Q: The target is a DUF4177 domain-containing protein from Nitrospirota.

Target sequence: MCALGLLLVTGLPFAAKAQEPKRFQYKIVEVLPDTQNMQTKLNEFGANGWELVAVPMGNMTEPRLIFKK

Starting minibinder: PPNPSPEEAAALVDRRFEELERQPGITLAEIVVPIWEMFERKNAEAKRANGGAGFSEEQKRYMAQRYNARELRFLRRRA

Folding the sequences together gives this model.
């Protein structure tokens, strides 16, 4: 196993995946306070694998979308 | 009502949020868009009823605070 050239390509895939910590990325996106703009941003980030985790509101005119990947 | 108190305006958020969160498996993304649609619709009604003025700053602040409280509770239930 250790002497095989396949180690560079195939390594220990289960061990590498299981041991590698998940690295989270966060984005804070300010959106215009209208339904279409908000839906468009949600669709764009969702299509790129982002998960919406919060929408803190300062008031109804200043929403922010917080995404995690 | 065409000119709700700030507390009555916040109750609009309560009612809409409660309707949405009853749906099995609903996500935050699926909640926030209808909340904004409701806000835009009610604000337009307020403009028609109040000579062109939409919700006041106090009404909007109460609605945002109520939304934030509901969102926090929703997220904690799923944690």
């Amino acid at each position: 196993m250790c002497a095989l050239g396949l180690l560079l390509v195939t390594g220990l895939p289960f061990a590498a995946k299981a041991q590698e910590p998940k690295r989270f990325q966060y984005k804070i996106v300010e959106v215009l306070p209208d339904t279409q703009n908000m839906q468009t941003k949600l669709n764009e980030f969702g299509a790129n694998g982002w998960e919406l985790v919060a929408v803190p509101m300062g008031n109804m005119t200043e929403p922010r979308l917080i995404f995690k990947k | 009502p065409p000119n709700p108190s700030p507390e009555e305006a916040a109750a609009l958020v309560d009612r809409r949020f409660e309707e949405l969160e009853r749906q099995p498996g609903i996500t935050l993304a699926e909640i926030v868009v209808p909340i904004w649609e409701m806000f835009e619709r009610k604000n337009a009604e307020a403009k028609r009823a109040n000579g062109g003025a939409g919700f006041s700053e106090e009404q909007k602040r109460y609605m945002a605070q109520r939304y934030n409280a509901r969102e926090l509770r929703f997220l904690r239930r799923r944690a």

A: All structures and binding outcomes here are computed predictions, not measurements.

Q: In the first trial, what's the likely effect of changing binder Met63 to Ser and Ala64 to Asn?

A: Likely a large loss in binding. Both sit in the binder's third helix, facing a target loop. Met63 lies against target Met60, a contact the short serine loses. Ala64 meets target Met57 and Asn59, while asparagine keeps only Met57. Polar groups probably suit this methionine-rich surface poorly, though neither substitution is tested alone.

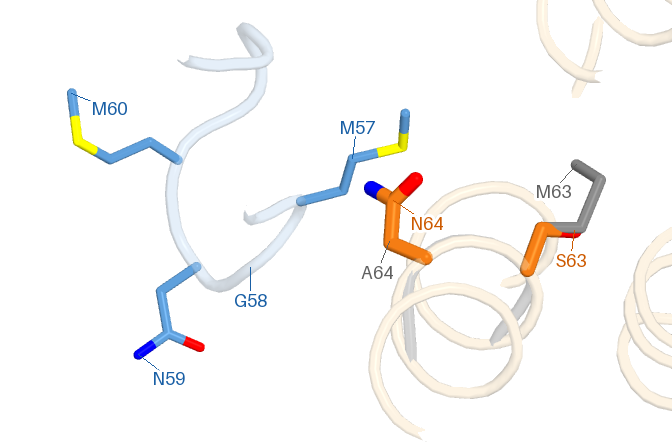
Binder Met63 to Ser and Ala64 to Asn near target Met57, Asn59 and Met60, with old side chains gray, new ones orange and target residues blue. Throughout, dashed lines are the polar contacts of just the one model drawn; the text counts only contacts that most of the models share.

Q: Does the Leu28 to Pro variant bind less or more avidly than the parent sequence?

A: Far less avidly, by prediction. Leu28, in the binder's second helix, covers target Leu52 and Ala54 on a strand and Val55 just beyond. Proline only grazes Leu52. It probably removes useful hydrophobic cover and, lacking a backbone NH, may also disturb the helix.

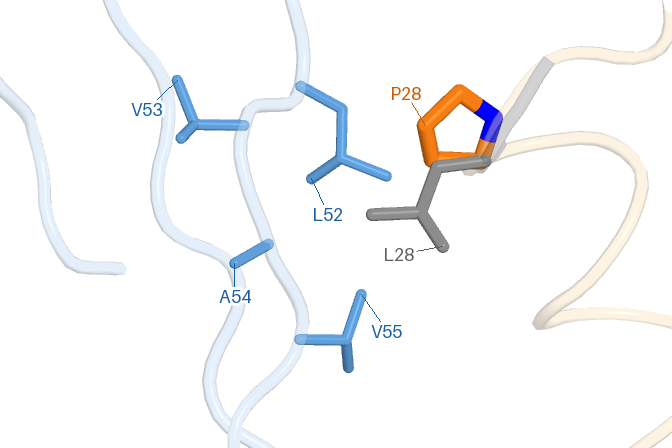
Binder Leu28 to Pro beside target Leu52, Ala54 and Val55.

Q: Give a verdict on Ala29 to Ser with Ala64 to Arg: tighter, looser or the same?

A: Much looser, as modelled. Binder Ala29 rests against Leu42 in a target helix, and binder Ala64 against the target loop. The variant has no reliable bound arrangement, so its contacts cannot be read. Arginine may be too bulky for an alanine's place, but the serine could also contribute.

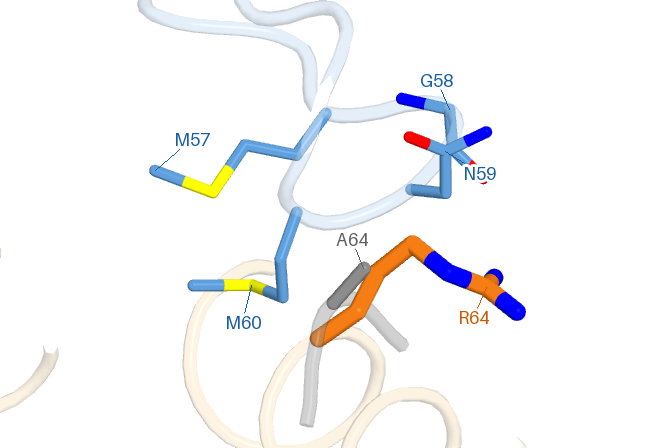
Binder Ala64 to Arg near target Met57, Asn59 and Met60.

Q: Predict the outcome of Phe39 to Trp on complex formation.

A: Complex formation is predicted to be essentially unaffected. Phe39, in the binder's second helix, leans on target Met60. Tryptophan keeps that ring-to-methionine contact and also reaches target Thr61, with no evident benefit. The parent sequence keeps phenylalanine.

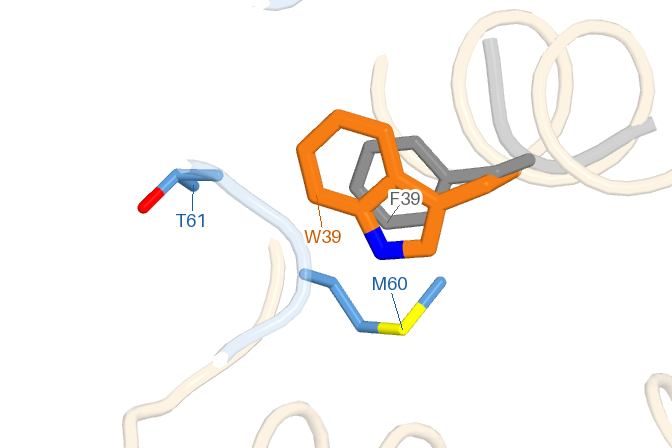
Binder Phe39 to Trp beside target Met60 and Thr61.

Q: What's the likely effect of Trp36 to Met with Lys60 to Arg?

A: Likely a gain in binding, and both enter the parent sequence. Trp36, in the binder's second helix, touches target Pro33, Met38, Met57, Met60 and Pro63. Methionine retains Pro33, Met38 and Met57. In the third helix, binder residue 60 shifts from target Met60 to Asn59. A flexible chain may fit the hydrophobic patch better than a rigid ring, but the credit could belong to either substitution.

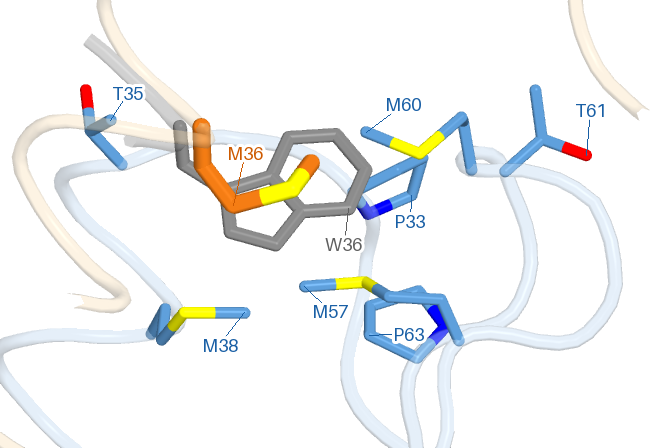
Binder Trp36 to Met among target Pro33, Met38, Met57, Met60 and Pro63.

Q: Does Tyr67 to Arg make the binder less or more avid?

A: Much less avid, the prediction says. Tyr67, in the binder's third helix, lays its ring against target Met57. With arginine, the complex can no longer be modelled with confidence. I infer that this nonpolar spot wants a ring or similar hydrophobic surface and tolerates a charge badly.

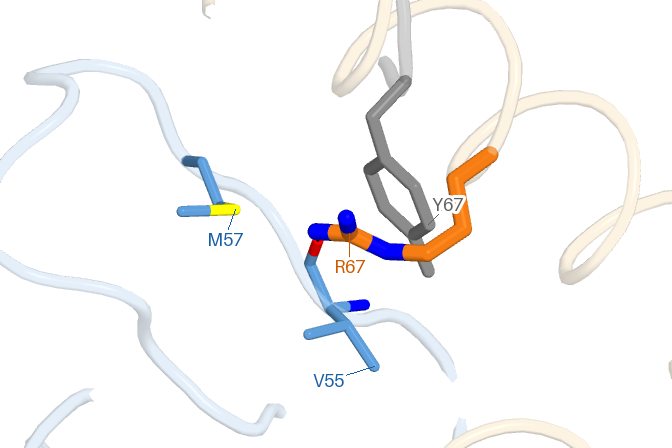
Binder Tyr67 to Arg near target Val55 and Met57.

Q: Tighter, looser or the same for Glu57 to Leu with Asn68 to Asp?

A: Predicted tighter, so both are carried forward. In the binder's third helix, Glu57 has no lasting target contact, whereas leucine reaches target Asn59. Aspartate keeps Asn68's hydrogen bond to the backbone of target Met57, though not its close packing there. Binder Arg60 also gains target Thr61, while binder Leu28 loses Val55. Extra cover of the loop may help, and a carboxylate accepts hydrogen bonds well, but the two effects cannot be separated.

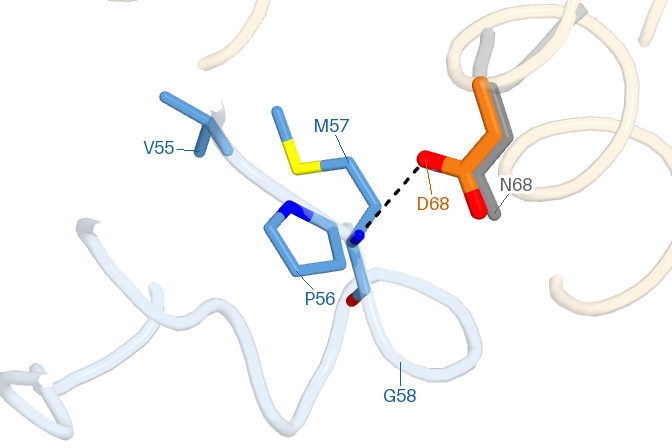
Binder Asn68 to Asp beside target Pro56, Met57 and Gly58.

Q: How do Arg61 to Ile and Leu75 to Phe together affect complex formation?

A: It is predicted to be disfavoured. Both lie in the binder's third helix, at the margin of the interface. Isoleucine brushes target Asn59, as arginine does, and phenylalanine firms up a faint contact with target Val53. Binder Arg60 gains a hydrogen bond to the target Asn59 backbone, while binder Glu71 loses its packing against Val55. These mixed changes do not clearly explain the decline.

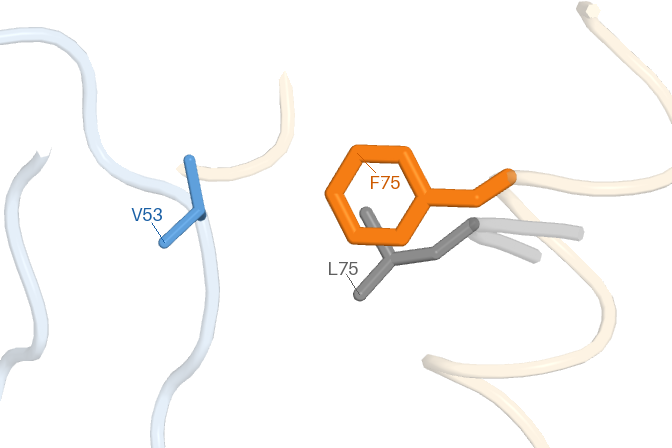
Binder Leu75 to Phe beside target Val53.

Q: What is Val32 to Ala likely to do?

A: Likely no real change, so valine stays. From the binder's second helix it touches target Met38 and Val55, and alanine keeps only Val55. Neighbours appear to compensate: binder Leu28 picks up target Val55, binder Val33 picks up Met38, and binder Met36 picks up Pro63.

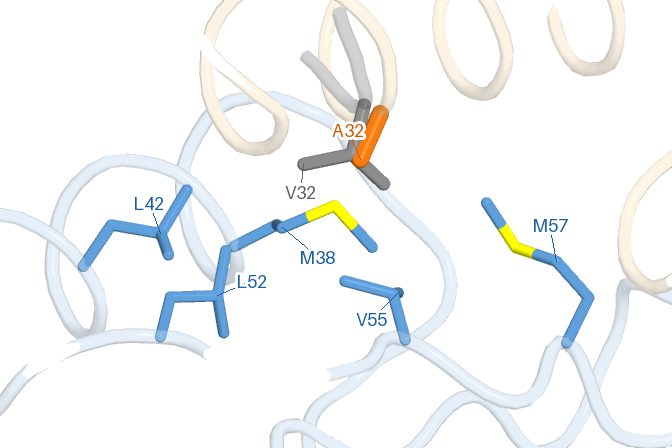
Binder Val32 to Ala near target Met38 and Val55.

Q: Is binding less or more avid with Leu28 to Glu and Met63 to Arg?

A: Far less avid, as computed. Glutamate touches target Leu52 and Val53 in place of Leu52 and Ala54, setting a charge against a hydrophobic strand. Arginine loses the contact with target Met60. Binder Asp68 moves closer to the target loop, but binder Leu57 and Arg60 lose contacts there. Either new charge could be costly, since each replaces a nonpolar interface residue.

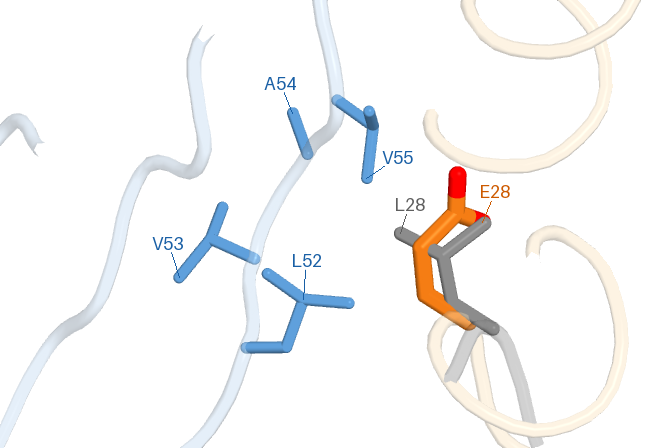
Binder Leu28 to Glu beside target Leu52, Val53 and Ala54.

Q: What's the verdict on Phe39 to Tyr?

A: About the same predicted binding, and it is not adopted. Tyrosine meets target Met60 just as phenylalanine does. Together with the tryptophan result, this suggests that the aromatic rings are interchangeable here.

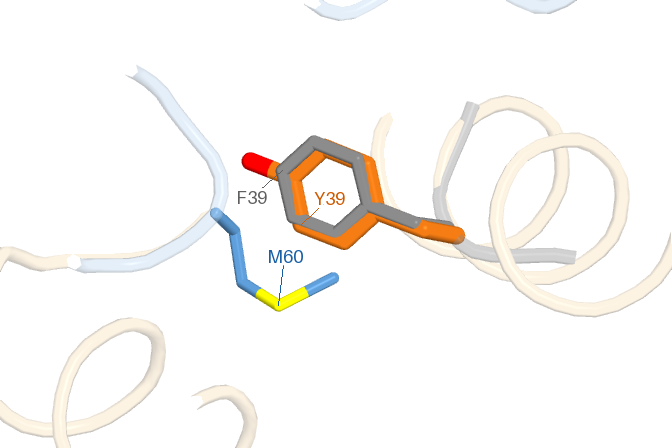
Binder Phe39 to Tyr beside target Met60.

Q: Predict how Glu40 to Pro with Leu57 to Arg affects complex formation.

A: It is predicted to be disfavoured. Glu40, in the binder's second helix, hydrogen-bonds to the side chain and backbone of target Thr35, although it sits near the like charge of target Asp34. Proline gives up these contacts, arginine loses target Asn59, and binder Val33 slips off target Gln39. Helix strain from proline or lost cover of the loop could be responsible.

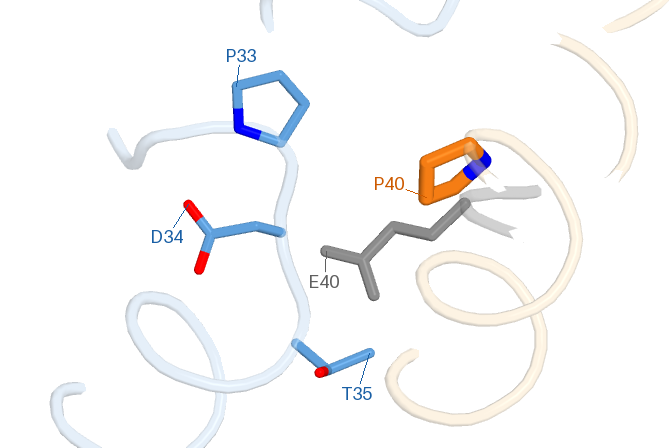
Binder Glu40 to Pro near target Pro33, Asp34 and Thr35.

Q: What's the likely effect of Met36 to Phe with Phe39 to Tyr?

A: Likely a loss in binding. Tyrosine still touches target Met60 and is neutral alone, which points to position 36. Phenylalanine there keeps methionine's contacts with target Pro33, Asp34, Met38 and Met57 and adds Thr35 and Met60. Touching more evidently need not help. As with tryptophan, a rigid ring may fit less comfortably than methionine.

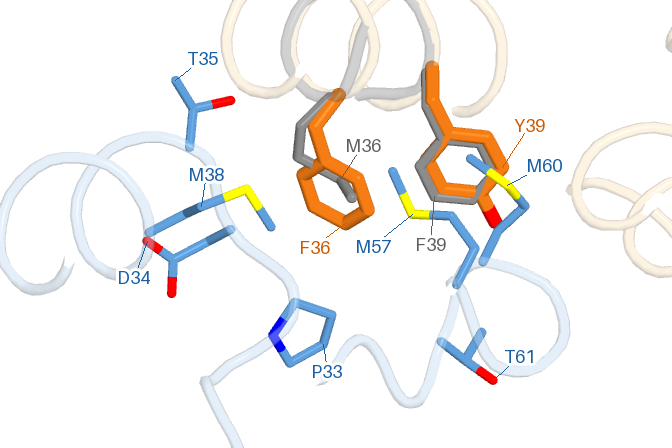
Binder Met36 to Phe and Phe39 to Tyr near target Pro33, Met38, Met57 and Met60.

Q: Does the variant with Leu28 to Tyr and Arg61 to His bind less or more avidly?

A: Much less avidly, by prediction. Tyrosine adds target Val55 to leucine's contacts, and histidine turns a glancing touch on target Asn59 into a hydrogen bond. However, binder Ala29 loses target Leu42, binder Val32 loses Met38, and binder Glu71 loses its packing against Val55. The larger ring may wedge the surfaces apart, though histidine's part is unresolved.

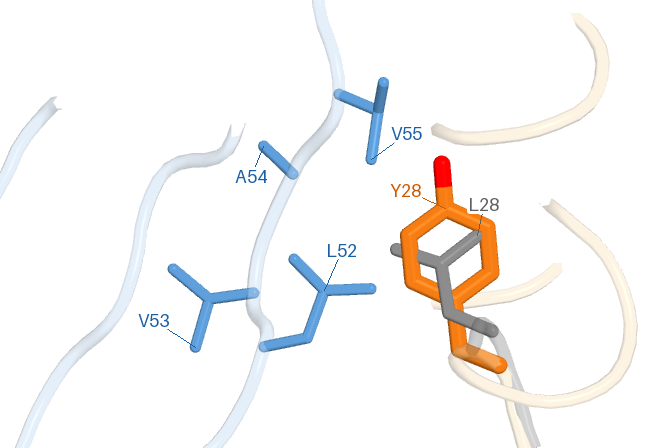
Binder Leu28 to Tyr beside target Leu52, Ala54 and Val55.

Q: Give a verdict on Leu28 to Ile with Phe39 to Ala.

A: Looser, as modelled. Isoleucine keeps target Leu52 but loses Ala54, and alanine no longer reaches target Met60. Contacts with target Gln39, Leu42 and Asn59 also fade, although binder Asp68 gains some with the loop, including a hydrogen bond to the Gly58 backbone. Both substitutions reduce hydrophobic cover, so either may be the cause.

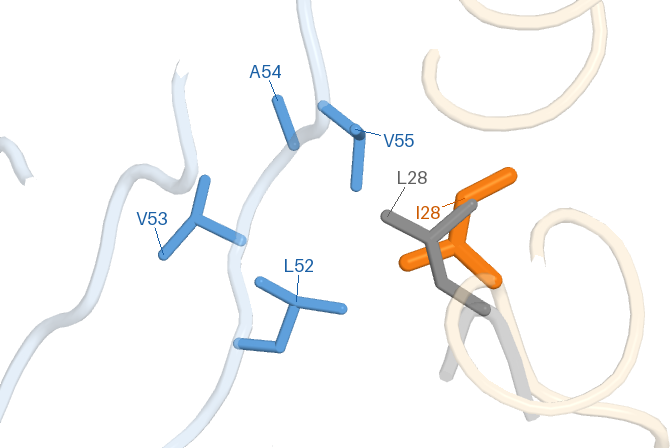
Binder Leu28 to Ile beside target Leu52 and Ala54.

Q: What does Glu37 to Tyr do to complex formation?

A: It is predicted to leave it about unchanged, and glutamate stays. This residue in the binder's second helix hydrogen-bonds to target Thr35 through its backbone. Tyrosine does the same, which probably explains why the side chain matters little.

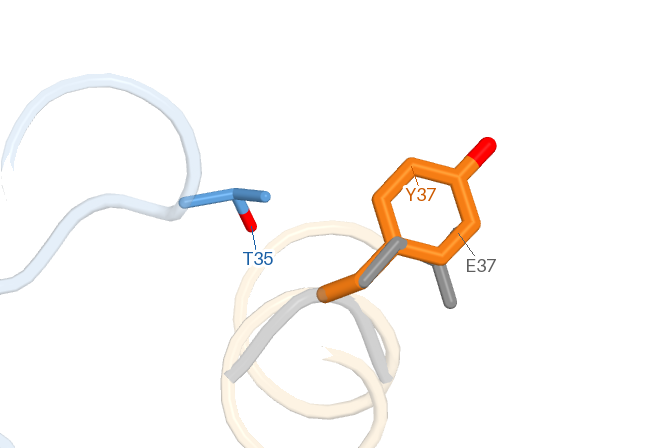
Binder Glu37 to Tyr near target Thr35.

Q: What's likely with Glu40 to Val and Arg60 to Phe?

A: Likely a large loss in binding. Valine drops the hydrogen bonds to target Thr35 and only skims Pro33 and Asp34. Binder Arg60 spans target Asn59, Met60 and Thr61, whereas phenylalanine keeps only Thr61, and binder Leu57 also loses Asn59. A long, polar chain may suit this partly polar loop better, but valine's modest helix preference could matter too.

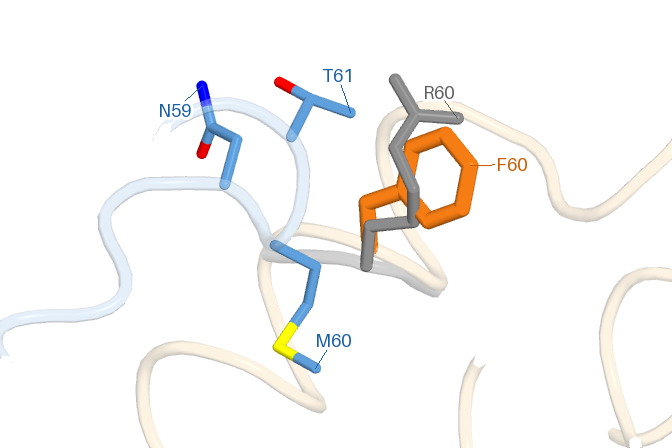
Binder Arg60 to Phe near target Asn59, Met60 and Thr61.

Q: Is the Ala64 to Gly variant less or more avid?

A: About equally avid in the prediction, so alanine stays. Its methyl group meets target Met57, Asn59 and Met60, while glycine only brushes the loop. Neighbouring contacts shift, with both gains and losses. Since the larger asparagine and arginine appear in much weaker variants, smallness may be what counts here.

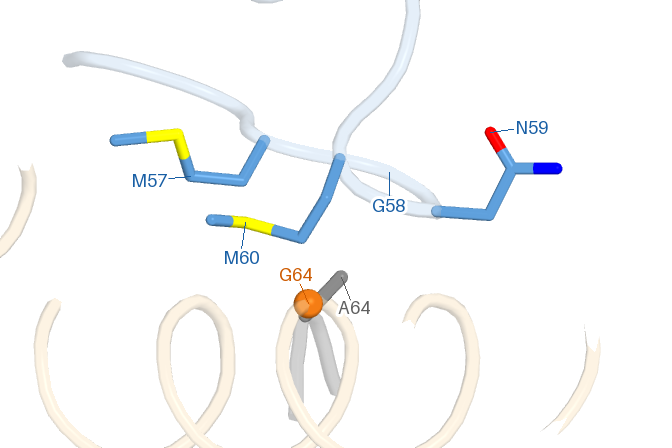
Binder Ala64 to Gly near target Met57, Gly58, Asn59 and Met60.

Q: Tighter, looser or the same for Glu40 to Leu?

A: Predicted tighter, and it joins the parent sequence. Leucine gives up the hydrogen bonds to target Thr35 and only lightly touches Pro33, Asp34 and Thr35. Binder Met36 trades target Met57 for Pro63, and binder Ala29 and Val32 lose target Leu42 and Met38. Relief of the repulsion from target Asp34 plausibly explains the gain. Proline and valine remove that charge too, but they favour helices less and each comes with a second substitution.

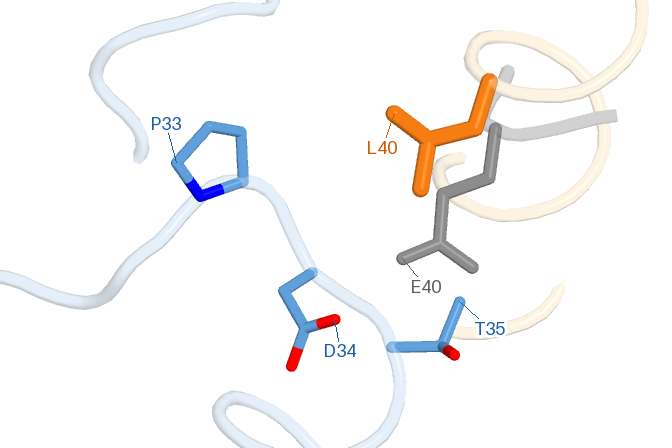
Binder Glu40 to Leu near target Pro33, Asp34 and Thr35.

Q: Which design is best overall?

A: The one combining Trp36 to Met, Glu40 to Leu, Glu57 to Leu, Lys60 to Arg and Asn68 to Asp. It is predicted to bind far better than the starting design, with a confidently modelled interface.

Final sequence: PPNPSPEEAAALVDRRFEELERQPGITLAEIVVPIMEMFLRKNAEAKRANGGAGFSLEQRRYMAQRYDARELRFLRRRA

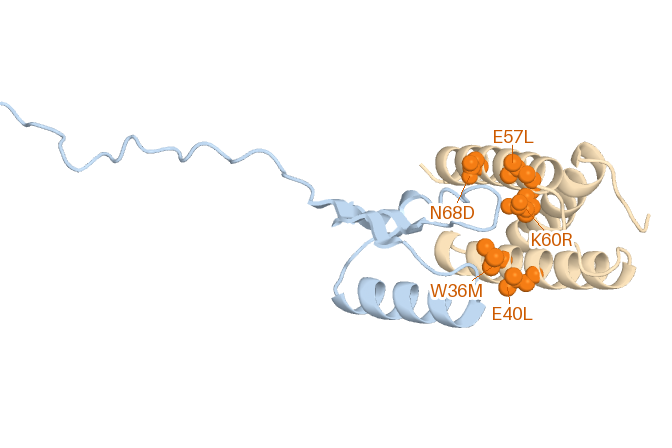
The final complex, with the target pale blue, the binder pale orange and side chains that differ from the start as orange spheres.

Q: What does this target want from a binder?

A: The predictions favour two helices presenting mostly nonpolar side chains. On the binder's second helix, that means Leu28 against target Leu52 and Ala54, and flexible Met36 against target Pro33, Met38 and Pro63. Binder position 39 takes any of the aromatic rings tried beside target Met60, and position 40 prefers leucine to an acid near target Asp34.

On the third helix, they favour Tyr67 over target Val55 and Met57, Met63 against target Met60, and a small residue at 64. Binder Leu57 and Arg60 meet target Asn59, with arginine also hydrogen-bonding to Thr61, and binder Glu71 bonds to the target Val55 backbone. Asp68 is favoured together with Leu57. Support for positions 57, 60, 63 and 68 comes only from paired substitutions.

The predictions argue against proline within these helices, charges on the hydrophobic patches, and bulky rings at binder positions 28 and 36. Extra contacts or hydrogen bonds alone do not reliably improve predicted binding.